Designing a minibinder for a DUF262 domain-containing protein

A binder for this site must pair with a chemically mixed surface, where aromatic and aliphatic side chains lie among charges and exposed backbone. Covering nonpolar groups releases water, but covering polar groups costs energy unless they find new partners. The target is a DUF262 domain-containing protein from Gammaproteobacteria, and the sequence may represent just one domain. All structures and binding outcomes here come from computation, and none is measured.

Target sequence: MAGANKIMSSNPRLASLLSDVERGNIKIPAFQRDYVWIDEQIMGLLDSIYCGYPVGSLLLWSTREELKHERNVGGFNLPSLADEYPVSYVLDGQQRLTTLFGVFNSDKDTNDKELAARFNVCFIPSTKEFVHASVADPTNSINLNAILDTTKLLPEMQKFSTEDQKEIAALTEKI

Starting binder, 63 residues: GEPLSAAEARAILLELRKGIPNLSRSQLQRIYNFFKENVSDDNDDDEVAAFRAALERLIRQRQ

Here is the predicted structure of the unmutated complex.
């Protein structure tokens, strides 16, 4: 019964999902369309996650077949790691996956600065809104690239009131 | 993304077909959309056309 050639819907926790992308366990095939979401779709996805609304599963194809794949997600370069098979290729949900990877990794190395800048997104705890960093007030917002990394999150939390800290913590629980 | 070559499309089709039994109608529709987005409608490869037609048939059958 070799041949884990399996197509499945997947809805993993965000931190696990992004780690699987970084390690190469989940890959985007090179022939899939380029990123096409507009800012409203980026913010809409984040709002839906924050509100606990369903955002859709990924459709994954787990296989030992080696496809050409992106070494870059959302303009951010992935580490050069040896592949561990079987790997999963994204058949549907790539725009959502790219968006999530980008907003939580927006401070990482990039070879496409224009695309990567699209993902520079902040959360405003007092209004519970997501906005691009270019229009965010840094005294009342936290960049999403700090949310999943405790070494960034803890210093950022100290800038906020107790009430706003509670809201940032609530965000981390929802993702 | 780079367009699929005919050889790449055929190789992908042969492996994907093995995973299709037991998929839900929703999953089949998402696979169909994947091919529609990534393979041109005017691709005249007989295997790609046959696979697309087989997916359409399976989607109808699982209503």
């Amino acid at each position: 019964m070799a041949g884990a050639n399996k197509i499945m819907s997947s809805n993993p926790r965000l931190a696990s999902l992004l780690s699987d992308v970084e390690r190469g366990n989940i890959k985007i095939p090179a022939f899939q369309r380029d990123y096409v979401w507009i800012d409203e779709q980026i913010m809409g996805l984040l709002d839906s996650i924050y509100c606990g609304y369903p955002v859709g599963s990924l459709l994954l194809w787990s296989t030992r077949e080696e496809l050409k794949h992106e070494r870059n997600v959302g303009g951010f370069n992935l580490p050069s790691l040896a592949d561990e098979y079987p790997v999963s290729y994204v058949l549907d949900g790539q725009q959502r996956l790219t968006t999530l990877f980008g907003v939580f990794n927006s401070d990482k190395d990039t070879n496409d600065k224009e695309l990567a800048a699209r993902f520079n997104v902040c959360f405003i705890p007092s209004t519970k809104e997501f906005v691009h960093a270019s229009v965010a007030d840094p005294t009342n917002s936290i960049n999403l690239n700090a949310i999943l990394d405790t070494t960034k999150l803890l210093p950022e939390m100290q800038k906020f009131s107790t009430e706003d800290q509670k809201e940032i913590a609530a965000l981390t629980e929802k993702i | 993304g780079e367009p699929l070559s005919a050889a790449e499309a055929r190789a992908i089709l042969l492996e994907l077909r093995k995973g299709i039994p037991n998929l839900s109608r929703s999953q089949l529709q998402r696979i169909y959309n994947f091919f529609k987005e990534n393979v041109s409608d005017d691709n005249d490869d007989d295997e790609v056309a046959a696979f697309r037609a087989a997916l359409e048939r399976l989607i109808r059958q699982r209503q």

The binder meets the site with its N-terminal loop, two helices and the loop between them. Each design is compared with the baseline, the best design so far. Mutated positions are always the binder's, and named residues such as F31 are the target's unless marked otherwise.

1. The first design changes G to L at position 19, in helix 1, where glycine only grazes N5 and I7. The mutation is predicted to be neutral and is not kept. Leucine packs against N5, K6 and I7, but binder F34 loses contact with Q32, and the added packing brings no evident benefit.

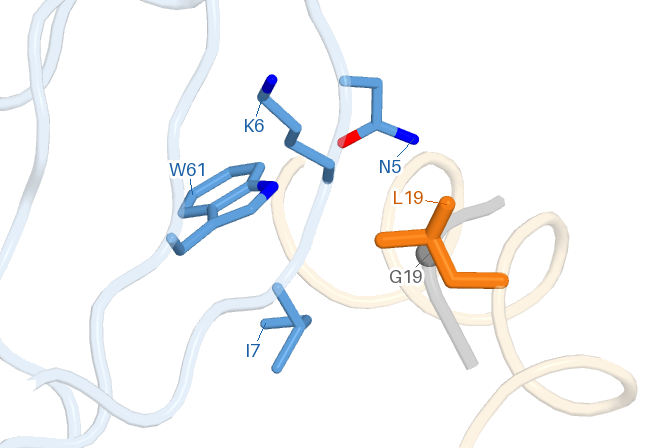
G to L at position 19 near target N5, K6, I7 and W61, with the old side chain gray, the new one orange and target residues blue. Dashes in these pictures mark polar contacts in a single prediction; the text goes by what most predictions agree on, which may be fewer bonds.

2. G to L at position 19 returns with two mutations in helix 2, Q to I at 27 and N to V at 38. The glutamine hydrogen-bonds to S9 and rests on L59, while the asparagine lies against F31 and Q32. This design ranks higher and becomes the baseline. Leucine packs as before, isoleucine keeps only L59, valine keeps only F31, and binder E37 reaches R33. Replacing amides beside nonpolar target residues may lower the cost of shedding water, though this comparison cannot apportion credit.

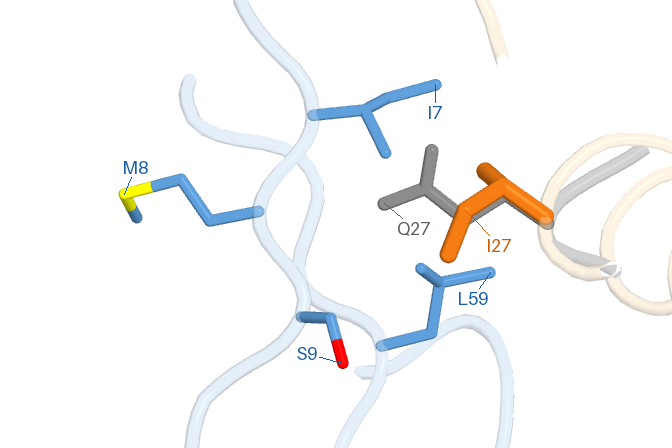
Q to I at position 27, with target I7, M8, S9 and L59.

3. I to Q at position 27 reverses one of those mutations, removing an isoleucine that contacts L59. The reversal is predicted to be tolerated, and the baseline keeps isoleucine. Glutamine recovers the S9 hydrogen bond and still touches L59. Since either residue serves, the earlier gain probably owes more to valine at 38, perhaps together with leucine at 19.

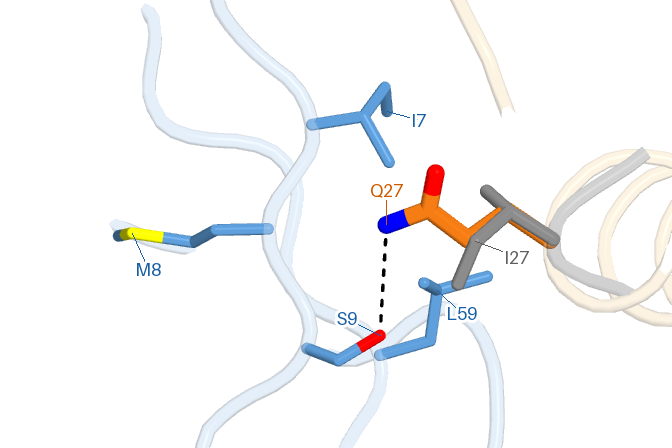
I to Q at position 27, with target I7, M8, S9 and L59.

4. L to I at position 4, in the N-terminal loop, accompanies I to R at 12, in helix 1. Both original residues touch F31, and the one at 12 also meets W61 and L67. The result is a large predicted loss. Isoleucine at 4 retains F31, whereas arginine keeps only W61 and L67, and binder E2 loses a backbone hydrogen bond to A30. An unpaired charge among nonpolar side chains is a plausible cause, although it is not tested alone.

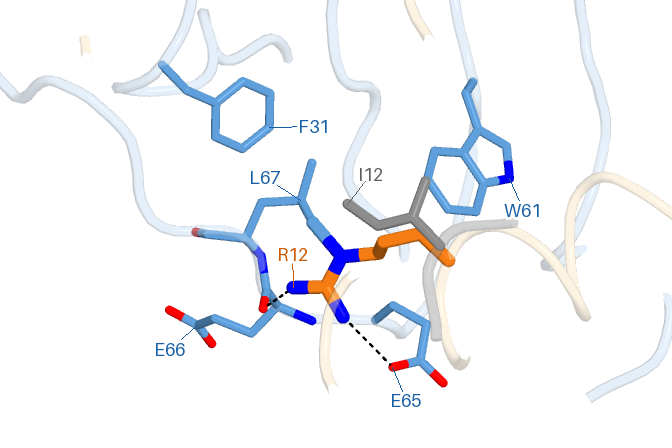
I to R at position 12, with target F31, W61, E65, E66 and L67.

5. A to I at position 11 enlarges a helix 1 residue that scarcely reaches E65. This is predicted to be advantageous and is carried forward. Isoleucine packs against E65, and binder E8 gains contact with F31 and a hydrogen bond to the K68 backbone. Even glutamate offers methylene groups to pack against, and covering them may help seat the helix.

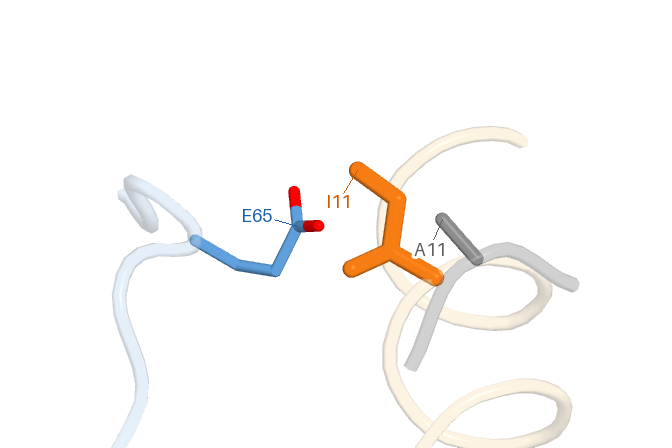
A to I at position 11, beside target E65.

6. Three aromatic residues enter together: E to W at position 2, L to Y at 23 and V to Y at 38. The glutamate pairs with the A30 backbone and forms a salt bridge with K68, the leucine touches I7 from the connecting loop, and the valine touches F31. The design ranks far lower. The tyrosines add a hydrogen bond to the I7 backbone and contact with Q32, but tryptophan merely brushes F31, and binder E8 loses its hold on F31 and K68. The added bulk may disturb the fit, with no single ring clearly responsible.

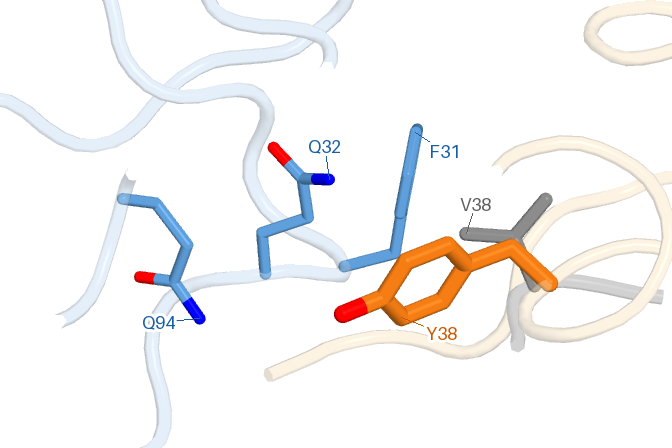
V to Y at position 38, with target F31, Q32 and Q94.

7. L to A at position 16 shortens a helix 1 side chain that lies against I7 and W61. The mutation is predicted to be strongly damaging. Alanine hardly reaches I7 and misses W61, and the binder's N-terminal loop shifts, giving up hydrogen bonds to A30 and D34. The likely cause is an unfilled space in the hydrophobic center of the interface.

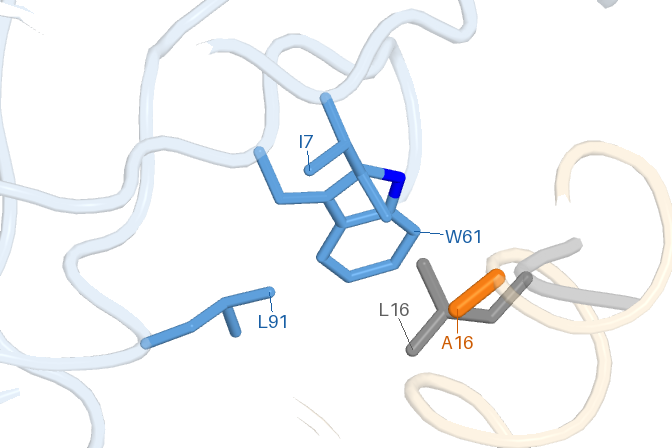
L to A at position 16, with target I7, W61 and L91.

8. E to F at position 8 replaces a helix 1 glutamate that touches F31 and L67 and hydrogen-bonds to the K68 backbone. A large predicted loss follows. Phenylalanine contacts F31 and K68, but the hydrogen bond is gone, and binder I31 parts from I7. A ring cannot replace the carboxylate as a partner for a backbone amide, which may explain the cost.

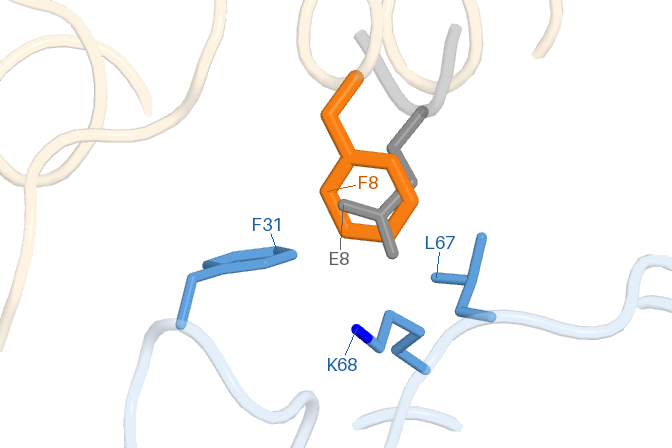
E to F at position 8, with target F31, L67 and K68.

9. In helix 1, I to M at position 12 is paired with L to A at 13. The isoleucine touches F31, W61 and L67, while the leucine has no consistent target contact. The pair is predicted to be beneficial and enters the baseline. Methionine packs only on W61, alanine makes no lasting contact, and binder F34 reaches P29, while N-terminal hydrogen bonds to A30 and D34 disappear. These contacts do not explain the gain, and either mutation could be responsible.

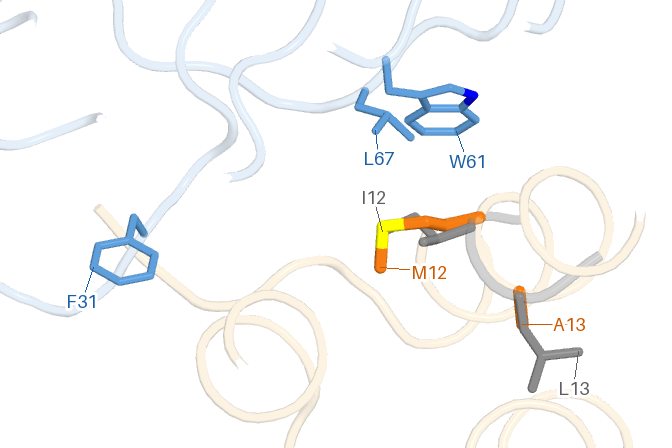
I to M at position 12 and L to A at 13, with target F31, W61 and L67.

10. L to S at position 19 removes the leucine lying along N5, K6 and I7. This design ranks worse. Serine hydrogen-bonds to N5, including its backbone, and still touches I7. Because glycine matched leucine in an earlier background, lost packing may be only part of the reason. The new bonds may also fail to repay the cost of taking a hydroxyl out of water.

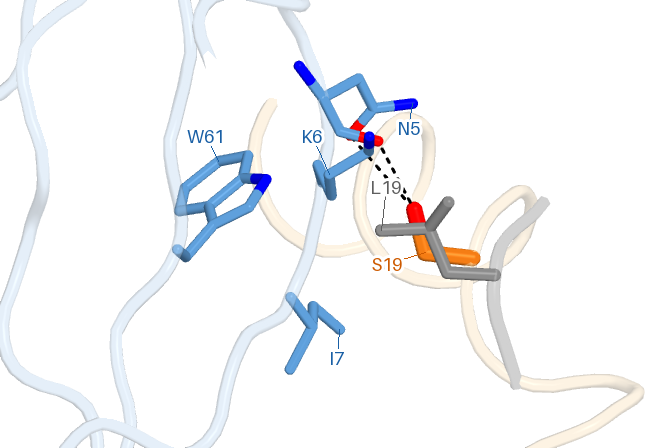
L to S at position 19, with target N5, K6, I7 and W61.

11. G to A at position 1 joins E to Q at 2. The glycine backbone hydrogen-bonds to E70, and the glutamate forms its salt bridge with K68. The ranking hardly moves, and the baseline stands. Both interactions vanish, but alanine touches F31 and glutamine makes a backbone hydrogen bond with it. This end of the binder seems able to exchange one set of contacts for another.

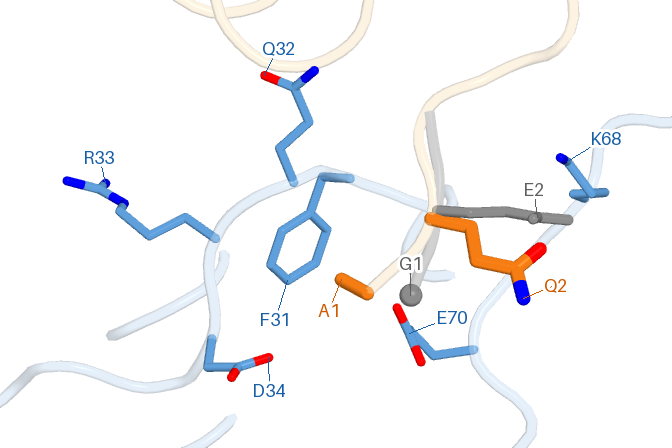
G to A at position 1 and E to Q at 2, with target F31, Q32, R33, D34, K68 and E70.

12. E to F at position 2 comes with E to D at 37, in helix 2. These glutamates form salt bridges with K68 and R33, respectively, and the second also packs against R33. The combination is predicted to be tolerated but is not adopted. Aspartate preserves the R33 bridge, while phenylalanine only skims A30 and F31. The K68 bridge again appears dispensable, perhaps because water competes for both charges.

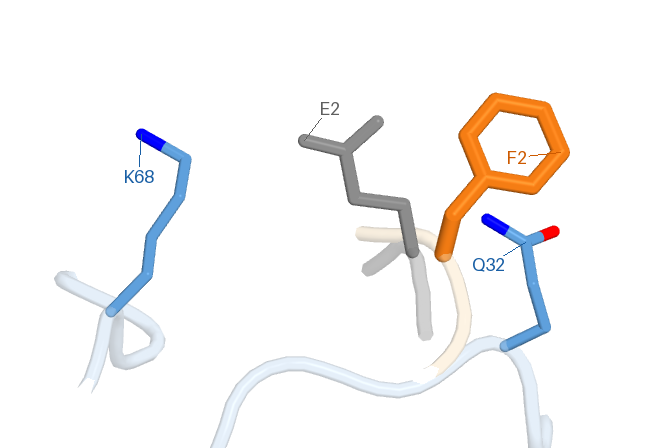
E to F at position 2, with target Q32 and K68.

13. I to K at position 11 and L to F at 23 replace residues that contact E65 and I7, respectively. The design ranks lower. Each new side chain keeps the same partner, and lysine forms no salt bridge with E65 despite their opposite charges. Poorer packing at either position is possible, but the contacts leave the cause open.

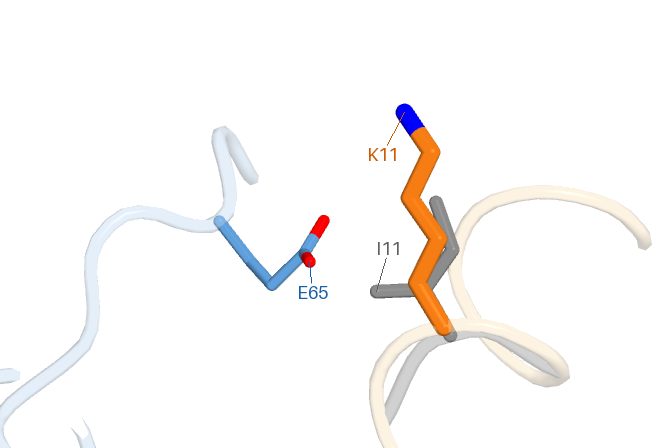
I to K at position 11, beside target E65.

14. This design combines K to L at position 18, in helix 1, with I to E at 27 and R to K at 30, in helix 2. The lysine grazes N5 and the isoleucine touches L59. The arginine packs on L59 and D92, forms a salt bridge with D92, and hydrogen-bonds to S57, including its backbone. Together the mutations are predicted to be severely deleterious. Leucine finds no stable contact, and glutamate bonds to S9 while touching L59. Lysine at 30 keeps the packing but loses the bridge and both hydrogen bonds. Its single ammonium group probably cannot reproduce the guanidinium network, though the new charge beside L59 may also contribute.

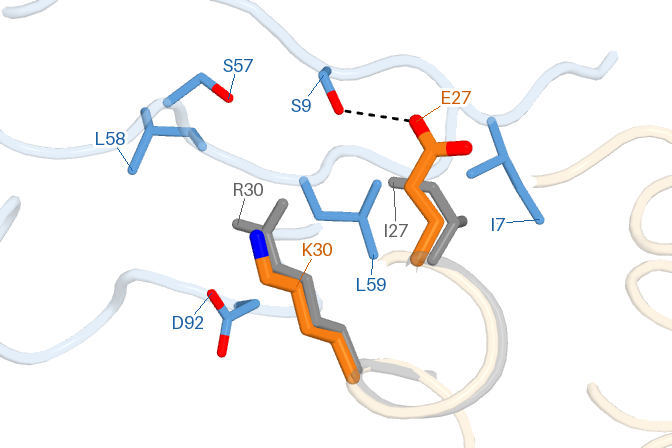
R to K at position 30 and I to E at 27, with target I7, S9, S57, L58, L59 and D92.

15. L to F at position 16 revisits the leucine against I7 and W61. There is no clear predicted gain or loss, so leucine stays. Phenylalanine retains both contacts and extends to L91, while binder F34 leaves P29. Taken with the alanine result, this suggests that the space needs a substantial nonpolar side chain but does not reward extra size.

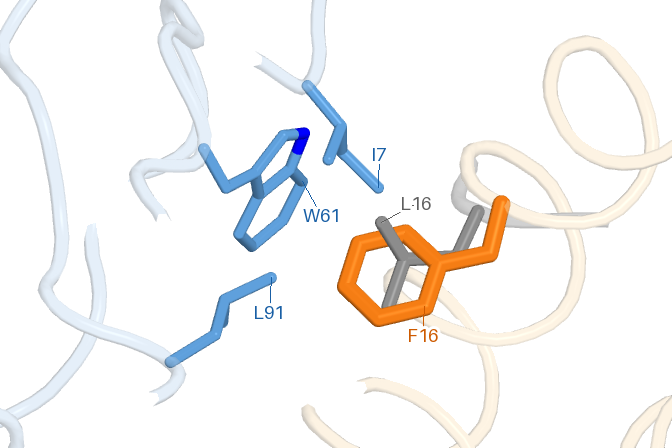
L to F at position 16, with target I7, W61 and L91.

16. E to L at position 8 is combined with I to T at 11. The glutamate touches L67 and bonds to the K68 backbone, and the isoleucine rests on E65. The outcome is a predicted loss. Leucine and threonine preserve the packing partners, but the K68 hydrogen bond disappears. Both replacements at 8 lose this bond, which supports its importance, although the smaller, more polar threonine may share the blame.

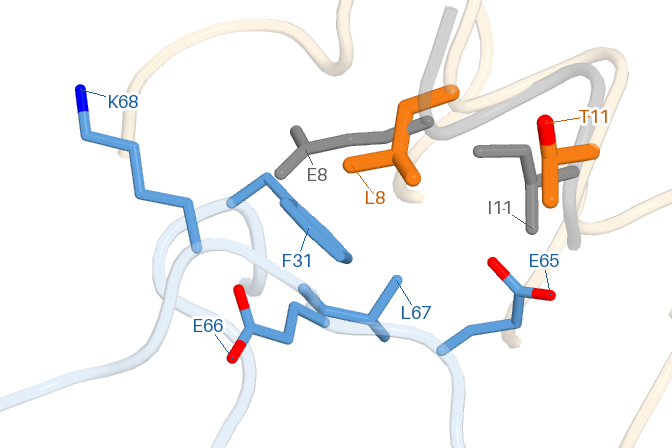
E to L at position 8 and I to T at 11, with target F31, E65, E66, L67 and K68.

17. E to Q at position 15, in helix 1, accompanies L to D at 19. The glutamate hydrogen-bonds to N5 and packs on W61, close to the like charge of E65, while the leucine covers N5, K6 and I7. The pair is predicted to be damaging. Glutamine keeps W61 and bonds to T63 and E65 instead of N5, and aspartate only grazes G3 and A4. Losing hold of the target's N-terminal segment seems to outweigh any relief of charge repulsion.

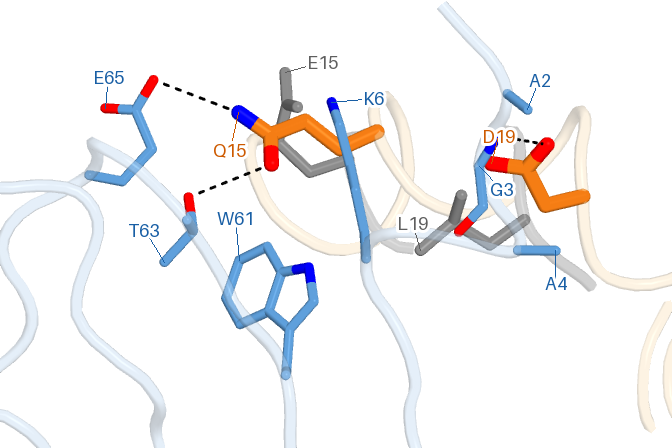
E to Q at position 15 and L to D at 19, with target A2, G3, A4, K6, W61, T63 and E65.

18. L to M at position 4 is paired with F to K at 34, in helix 2. The leucine now makes only glancing contact with A30 and K68, and the phenylalanine lies against P29 and L91. This design ranks better and becomes the baseline. Methionine packs on F31, as binder M12 now does too, and binder E2 regains its backbone bond to A30. Lysine keeps L91 and both packs against and hydrogen-bonds to Q32. Its hydrocarbon chain and polar tip may suit this mixed patch, but fuller coverage of F31 could equally explain the gain.

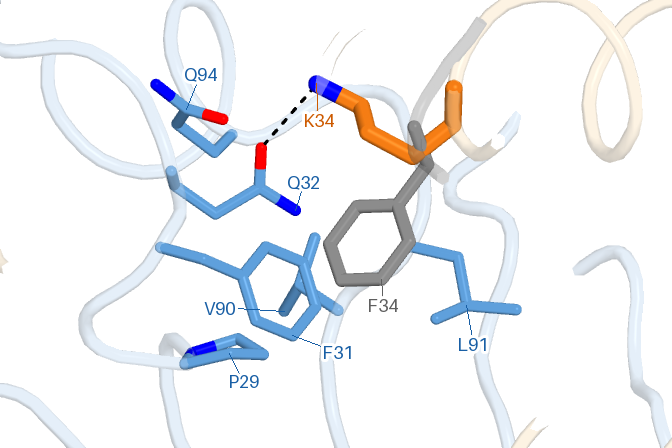
F to K at position 34, with target P29, F31, Q32, V90, L91 and Q94.

19. G to N at position 1, E to L at 2 and L to N at 19 are made together. The glycine bonds to E70, the glutamate pairs with K68 and the A30 and F31 backbones, and the leucine touches N5 and K6. The design ranks lower. Asparagine at 1 only skims the loop from A30 to D34, leucine at 2 retains just A30, and asparagine at 19 retains just K6. Since the N-terminus has tolerated other mutations, the polar residue at 19 is a reasonable but unproven cause.

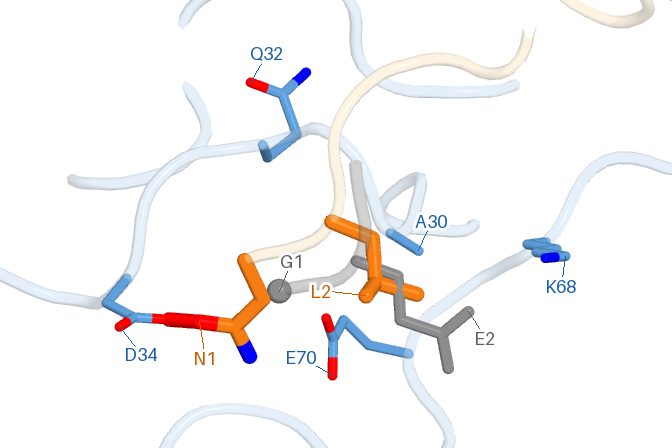
G to N at position 1 and E to L at 2, with target A30, Q32, D34, K68 and E70.

The best overall is design 18, which ranks far higher than the start and has a confidently predicted interface. Its new binder residues are M4, I11, M12, A13, L19, I27, K34 and V38.

Final sequence: GEPMSAAEARIMALELRKLIPNLSRSILQRIYNKFKEVVSDDNDDDEVAAFRAALERLIRQRQ

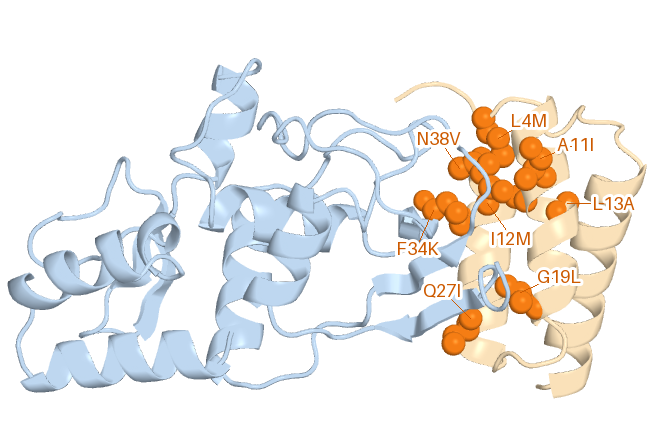
The final complex, with the target pale blue, the binder pale orange and side chains that differ from the start as orange spheres.

For this target, the predictions favor nonpolar coverage of I7, F31 and W61. Binder position 16 needs a large hydrophobic residue, with leucine or phenylalanine serving. The preferred design adds methionines at 4 and 12, valine at 38 against F31, leucine at 23 and isoleucine at 31 against I7, and isoleucine at 11 against E65.

Around this center, the predictions favor polar groups with definite partners: glutamate at 8 for the K68 backbone, arginine at 30 for S57 and D92, and, more tentatively, glutamate at 15 for N5 and lysine at 34 for Q32. Binder positions 1, 2 and 37 allow some variation, and 27 accepts isoleucine or glutamine. The clearest mutations to avoid are alanine at 16, phenylalanine at 8 and serine at 19. Designs with other polar residues at 19, arginine at 12, lysine at 30 or aromatic rings at 23 also rank lower, although those mutations appear only alongside others.